# Editing an antibody against a bacterial alpha/beta hydrolase

The target was an alpha/beta hydrolase family protein from Eubacteriales, or possibly one domain of it, and the binder was an antibody Fv.

Target sequence: MLFQTYGDRRNPAVLFFHAMGVTGASSEPIARYLQDRYFCILPTSTVYCEGQKYVSKADEVRQVEEYLKSQGVERLELVAASSIGADLAMAFLTGTKLPFIRK

Starting heavy and light chains: VH: EVQLVQSGAEVKKPGSSVKVSCKASGGSLYKYYISWVRQAPGQGLEWMGGIALILEWTNYAQKFQGRVTITADESTSTAYMELSSLRSEDTAVYYCARATLQDLALDIWGQGTLVTVSS VL: NFMLTQPHSVSESPGKTVTISCTRSSGIPIIFYVYWYQQRPGSAPTTVIYRNDKRPSGVPDRFSGSIDSSSNSASLTISGLKTEDEADYYCQSVDYITDYFVFGGGTKLTVL

Predicted structure:
Amino acid sequence: MLFQTYGDRRNPAVLFFHAMGVTGASSEPIARYLQDRYFCILPTSTVYCEGQKYVSKADEVRQVEEYLKSQGVERLELVAASSIGADLAMAFLTGTKLPFIRK
Amino acid sequence: EVQLVQSGAEVKKPGSSVKVSCKASGGSLYKYYISWVRQAPGQGLEWMGGIALILEWTNYAQKFQGRVTITADESTSTAYMELSSLRSEDTAVYYCARATLQDLALDIWGQGTLVTVSS
Amino acid sequence: NFMLTQPHSVSESPGKTVTISCTRSSGIPIIFYVYWYQQRPGSAPTTVIYRNDKRPSGVPDRFSGSIDSSSNSASLTISGLKTEDEADYYCQSVDYITDYFVFGGGTKLTVL
């Protein structure tokens, strides 16, 4: 899974899940608008990553959680999702221990 | 070479249901999005919904939500579209079409299935 | 979501160039990728342009596509028109908020 980020890591974190047929980069305009106040995290599903294999929704969620841990993210201010990204976002929110969620 | 082969034409009565099949010949549907598009006589293309098999995800056009069910059987490389509560306005040619998830281009179309709804 | 508007019909003589427009009804700033399909009478559609300007293998280079982000529109251009190009042409895009496929109303191309 590939991750694009915008903004200072010390800022409150926001997480985006992209739609079908696009990548995490599809949220770049919004992320650039928010980057002065937020740490924006834009994962790209393994389906769209060269050299990676999609296994399951649960495995995608695990990779996102591992990345958040590796970046020291202990709290999310917002989870934003579009279309199929909302399906992955719901799987993430039901399995996560992080304290804050918003679509 | 991959082809999408659809089930044969059907004549249905109002209020009944139809289930159209779409079989991939020479390939798999697993890593693809299978879209269902219909065309009433003399009319344009109308998207109904589709299924991304590997992602375990289905979506439907709002107009058809509650009447259409799209499924797939990976073991037979076959997708299905079932439309219930049929009306004369549902008389159309029903197409399945395959897209890669990367670019969503409908690169292969089935031959179409004529469904006629008449009393 | 949005609508795609096409002219109902266009006509032109063999050897000439025709352009078919496709206008998106409204634009939240989201990705605009346009696909073009040719449908001859009695046949399934076939793809002639994908992702705005790309041709599938086997599509003649006299078919070209373009996008104009400032006017929220796309164009299919067919140069060197042949009688075999007489068909219905549909533009299509995806609403990436919903993953809905949106088709234009179609354009009948007559080659006179």

The site centered on a target loop running from A19 to V22, with M20 surrounded by antibody side chains. Target V47, Y48 and Y54 offered more hydrophobic surface, while the stretch from S82 to D87 mixed polar groups with the nonpolar I84.

Antibody residues are labeled heavy or light, and numbering is sequential along each chain rather than following an antibody scheme. All structures and binding effects here were predicted by computer, and none was measured.

## Round 1: heavy L101H and light I97Y

Heavy L101, in CDR-H3, lay against target M20, V47 and Y48. Light I97, in CDR-L3, shared a backbone hydrogen bond with target S83.

The calculation disfavored the pair, and the starting design remained the running best. The histidine left target M20 and gained a backbone bond to G21, while the tyrosine kept the S83 bond. New light-chain contacts with target P29 and S82 did not compensate. Losing the leucine against M20 may have been the cost, but neither edit was tested alone.

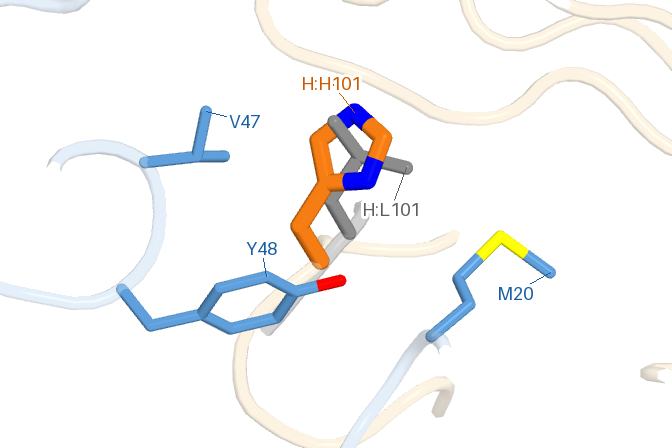
Heavy L101H is shown with the old side chain in gray, the new one in orange, and target M20, V47 and Y48 in blue. These views use one predicted model apiece and draw its polar contacts as dashes; a bond that most other predictions lack is treated as absent in the text.

## Round 2: light D99L

Light D99, in CDR-L3, nestled against target M20 and S83, hydrogen bonding to S83 and to the backbones of M20 and I84.

Predicted binding was far weaker, and the edit was dropped. The complex could not be modeled reliably, but a leucine side chain cannot hydrogen bond, which probably made it a poor match for this polar spot.

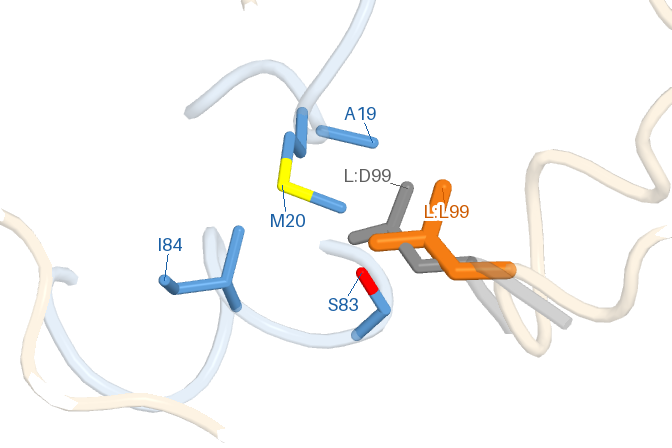
Light D99L is shown with target A19, M20, S83 and I84.

## Round 3: heavy W57L and light Y96M

Heavy W57, in CDR-H2, covered target M20, I84 and D87. Light Y96, in CDR-L3, rested on target A19 and V22.

This pair weakened predicted binding and was set aside. No dependable structure emerged. Both edits removed an aromatic ring, so a loss of broad packing surface at either position was a plausible cause.

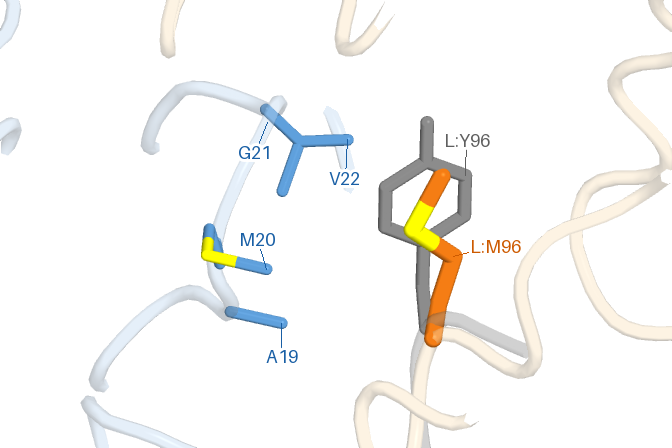
Light Y96M appears beside target A19, M20, G21 and V22.

## Round 4: heavy L101I and light Y96L

The heavy-chain leucine touched target M20, V47 and Y48, and the light-chain tyrosine touched target A19 and V22.

The edits were disfavored by the calculation, leaving the running best unchanged. Heavy I101 kept the same neighbors and added a backbone hydrogen bond to target Y48. Light L96 gained one to target S82 but lost A19. The extra bonds may have been worth less than the fit of the original side chains.

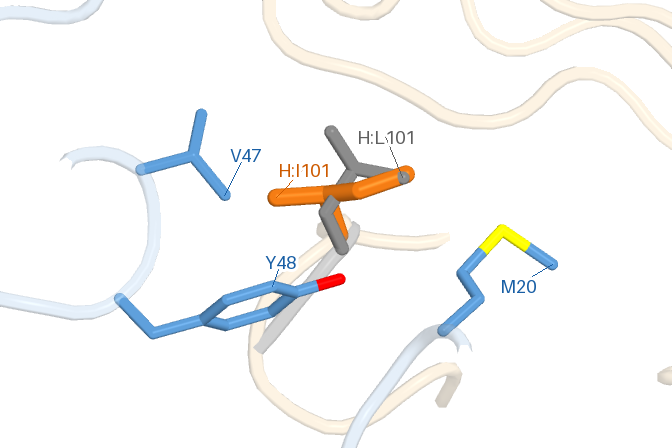
Heavy L101I is drawn with target M20, V47 and Y48.

## Round 5: heavy Y33I and heavy L104A

Heavy Y33, in CDR-H1, and heavy L104, in CDR-H3, both pressed against target M20, with the leucine also reaching G21.

Predicted binding fell sharply, and neither edit was kept. The antibody's placement was uncertain, but shrinking both side chains probably opened up the enclosure around the target methionine.

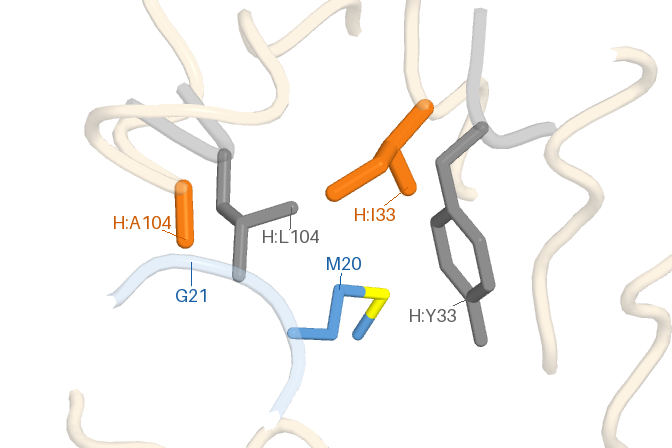
Heavy L104A and Y33I are shown with target M20 and G21.

## Round 6: heavy L55F and heavy L104A

Heavy L55, in CDR-H2, contacted target Y54 and I84, while heavy L104 sat against target M20 and G21.

The calculation disfavored this combination, so it was discarded. It gave no trustworthy contacts to inspect. Heavy L104A was shared with the previous round, suggesting that alanine was too small there, although the pairings left this unproven.

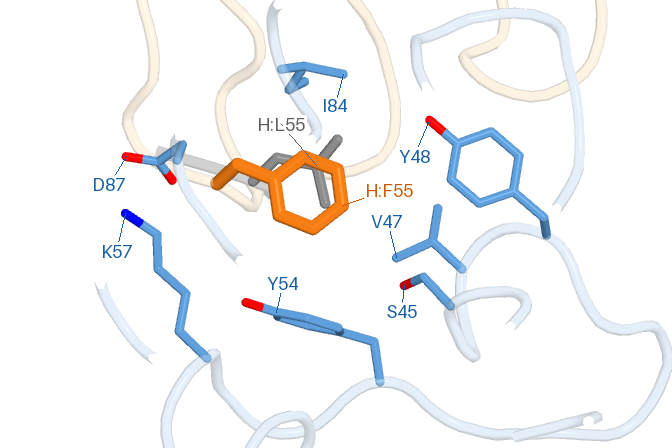
Heavy L55F appears among target residues including V47, Y48, Y54 and I84.

## Round 7: light T98Q

Light T98, in CDR-L3, hydrogen bonded to target S83 through its own backbone.

Predicted binding was essentially unchanged, and the running best kept its threonine. Glutamine made the same bond, probably because a main-chain contact depends little on the side chain attached.

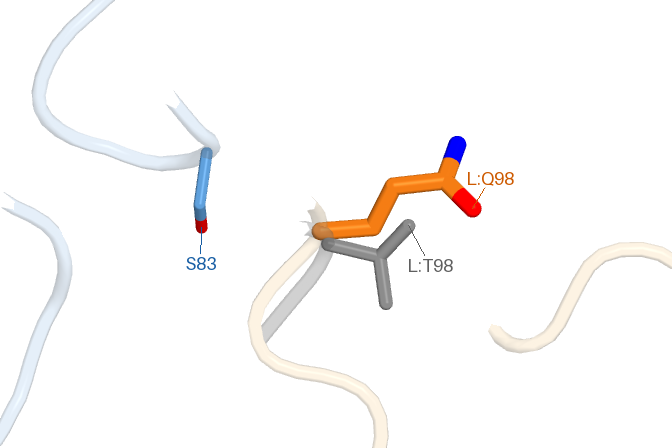
Light T98Q is drawn beside target S83.

## Round 8: heavy Q102D and light D99Y

Heavy Q102, in CDR-H3, hydrogen bonded to the backbone of target V47. Light D99 held its polar network with target M20, S83 and I84.

The pair was strongly disfavored by the calculation and went no further. The bound geometry was unresolved. Tyrosine may have been too bulky for the light-chain site, and the shorter heavy-chain aspartate lacked glutamine's ability to donate a side-chain hydrogen bond.

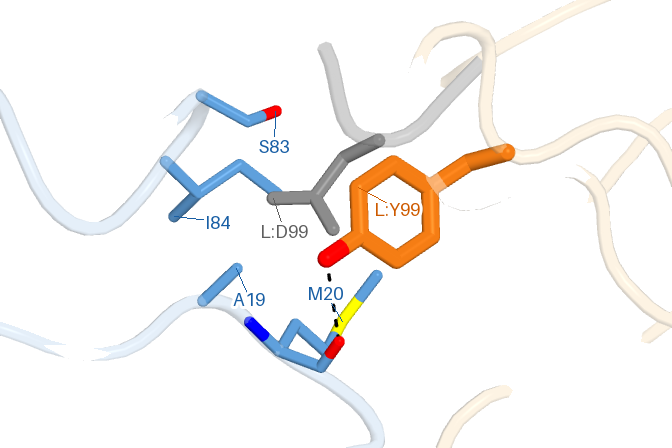
Light D99Y is shown with target A19, M20, S83 and I84.

## Round 9: heavy L55F, W57K and Q102E

Heavy L55 touched target Y54 and I84, heavy W57 spanned target M20, I84 and D87, and heavy Q102 bonded to the target V47 backbone.

Predicted binding stayed about level, so the starting design remained the running best. The phenylalanine added target M20 and V47, and the lysine left M20 but formed a salt bridge with D87. The glutamate only grazed the target. Light I97 and T98 lost their bonds to target S83, and light D99 lost its bond to M20. Gains and losses may have canceled.

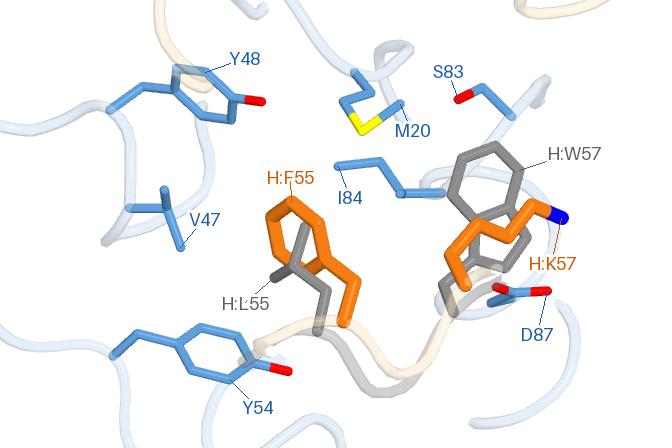
Heavy L55F and W57K appear with target residues including M20, V47, Y54, I84 and D87.

## Round 10: heavy L104F

Heavy L104 lay against target M20 and G21, and this edit put a larger, aromatic side chain in its place.

Predicted binding was weaker, and leucine stayed. Without a reliable model the reason was uncertain, but the rigid ring may have crowded the target loop.

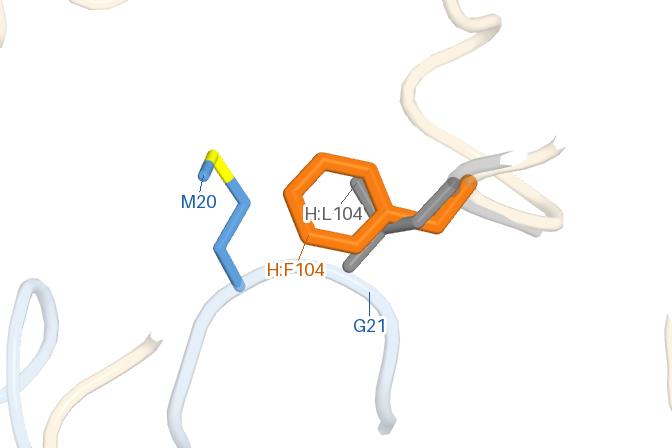
Heavy L104F is drawn with target M20 and G21.

## Round 11: light D99N

Light D99 hydrogen bonded to target S83 and the backbones of M20 and I84. Asparagine offered nearly the same shape without the charge.

The calculation favored the edit, and it entered the running best. Light N99 still lay against target M20 and S83 and hydrogen bonded to both, though the I84 bond and its own backbone bond to S83 disappeared. Light Y96 picked up target G21. A neutral amide generally costs less to remove from water than a carboxylate, which may have outweighed the lost bonds.

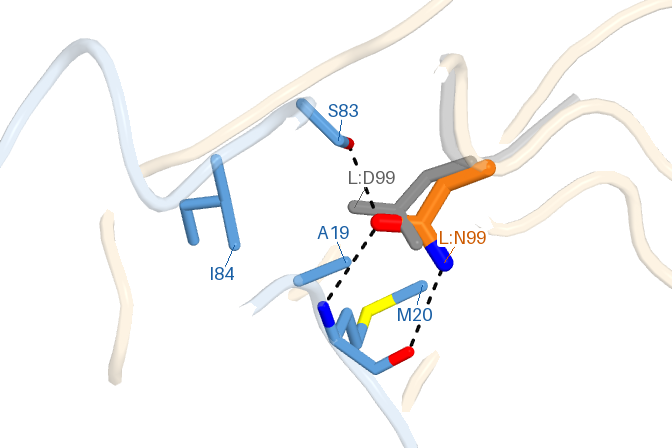
Light D99N is shown with target A19, M20, S83 and I84.

## Round 12: heavy L55F, light Y96F and light T98D

In the new running best, heavy L55 touched target Y54 and I84, light Y96 touched target G21 and V22, and the light T98 backbone bonded to target S83.

Predicted binding was stronger, and all three edits were carried forward. Heavy F55 added target V47, light F96 added target A19, and light D98 merely brushed target S83. Heavy W57 also gained contact with target D87. Fuller hydrophobic packing by the phenylalanines was a likely explanation, but no single edit could be credited.

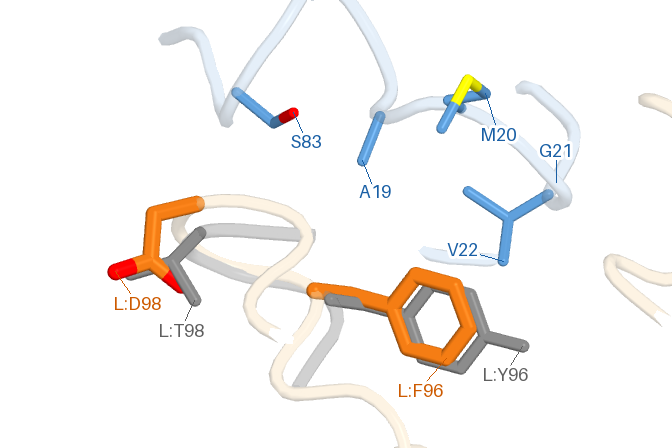
Light Y96F and T98D appear with target A19, M20, G21, V22 and S83.

## Round 13: heavy W57F and light V94I

Heavy W57 now lay across target M20, S83, I84 and D87. Light V94, in CDR-L3, had no lasting contact with the target.

Favored by the calculation, both edits joined the running best. Heavy F57 touched only target I84, while neighboring heavy F55 gained M20. Light I94 still made no consistent contact. The smaller ring may have let its neighbor settle in, or the isoleucine may have supported its loop; the contacts alone did not explain the gain.

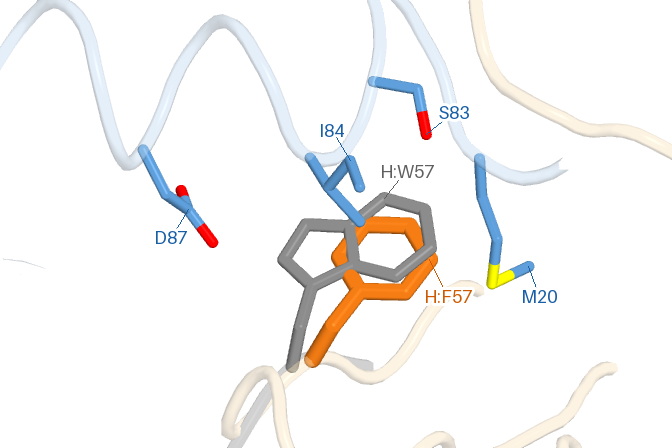
Heavy W57F is drawn with target M20, S83, I84 and D87.

## Round 14: heavy F55I, light I97T and light N99V

Heavy F55 bridged target M20, V47, Y54 and I84. Light I97 bonded backbone to backbone with target S83, and light N99 hydrogen bonded to target M20 and S83.

Predicted binding was much weaker, and the running best stood. No clear bound arrangement was found. Valine removed the polar side chain at light 99, echoing round 2, and losing the ring at heavy 55 may have added to the damage.

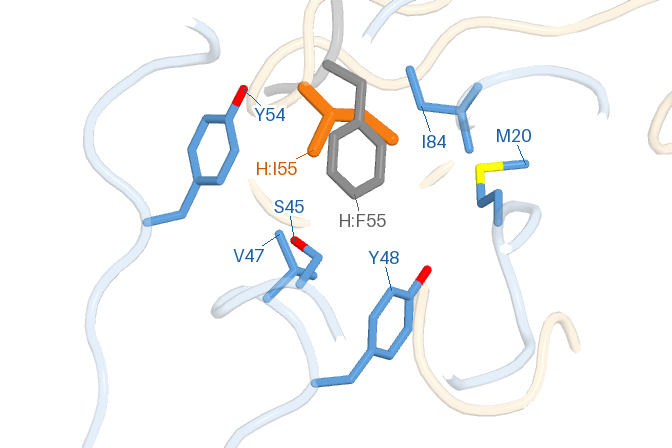
Heavy F55I appears among target residues including M20, V47, Y54 and I84.

## Round 15: light N99D

This edit restored the original aspartate in place of light N99, which touched and hydrogen bonded to target M20 and S83.

The reversal was disfavored by the calculation, so asparagine stayed. Aspartate made the same contacts, while target M20 gained heavy F57 and lost heavy L101 as a neighbor. With the local bonds unchanged, the result supported the idea that charge was a liability here.

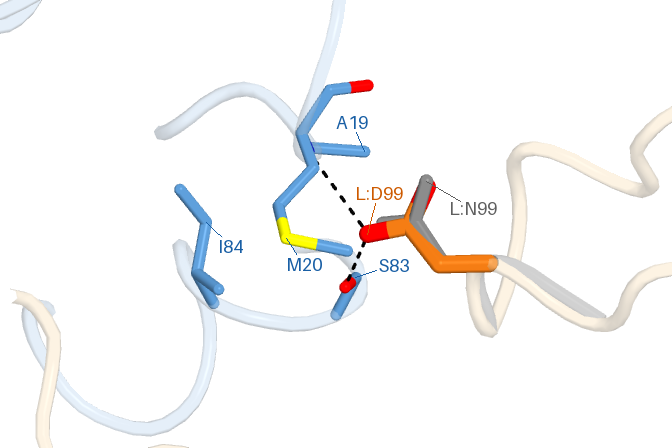
Light N99D is shown with target A19, M20, S83 and I84.

## Round 16: heavy F57Y, light F96H and light I97F

Heavy F57 rested on target I84, light F96 covered target A19 and V22, and light I97 made its backbone bond to target S83.

Predicted binding weakened, and the edits were not kept. The tyrosine added target M20 and a hydrogen bond to S83, and light F97 preserved the backbone bond. However, the histidine lost target A19, and heavy L101 lost target M20. The more polar rings may have sacrificed packing that the new bond could not repay.

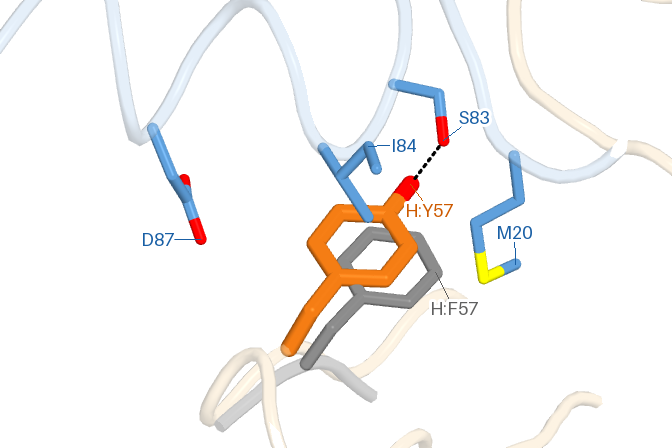
Heavy F57Y is drawn with target M20, S83, I84 and D87.

## The resulting design

The overall best came from round 13: VH: EVQLVQSGAEVKKPGSSVKVSCKASGGSLYKYYISWVRQAPGQGLEWMGGIALIFEFTNYAQKFQGRVTITADESTSTAYMELSSLRSEDTAVYYCARATLQDLALDIWGQGTLVTVSS VL: NFMLTQPHSVSESPGKTVTISCTRSSGIPIIFYVYWYQQRPGSAPTTVIYRNDKRPSGVPDRFSGSIDSSSNSASLTISGLKTEDEADYYCQSIDFIDNYFVFGGGTKLTVL

It carried heavy L55F and W57F with light V94I, Y96F, T98D and D99N, and its predicted binding was far stronger than that of the starting design. Its interface was modeled with confidence and included a salt bridge from the unedited heavy E56 to target K57.

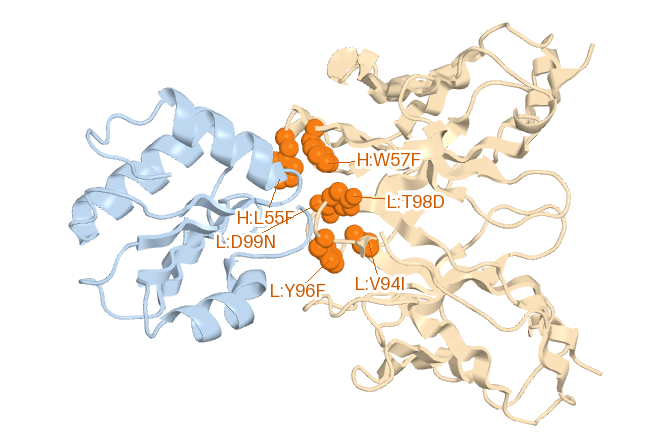
The whole final complex shows the target in pale blue, the antibody in pale orange, and side chains that differ from the start as orange spheres.

## What this target wants from a binder

The predictions favored a hydrophobic enclosure around target M20, built from heavy Y33, F55, L101 and L104 and extending to target V47, Y48 and Y54. Leucine was the preferred residue among those tried at heavy 101 and 104. Phenylalanine suited heavy 55, heavy 57 beside target I84, and light 96 over target A19 and V22, although each arrived with other edits.

The clearest computed preference was for a small, neutral, hydrogen-bonding side chain at light 99, between target M20 and S83. Asparagine outperformed aspartate in two backgrounds. The favored design also retained heavy Q102 and light R51, bonded to the backbones of target V47 and G21 respectively. Light 97 contributed through its backbone, and light 98 appeared tolerant of change.

The calculation disfavored designs that put a nonpolar or bulky residue at light 99, resized heavy 104, or gave light 96 an aliphatic side chain or histidine. Extra hydrogen bonds did not rescue predicted binding when packing against the target's A19 to V22 loop was lost.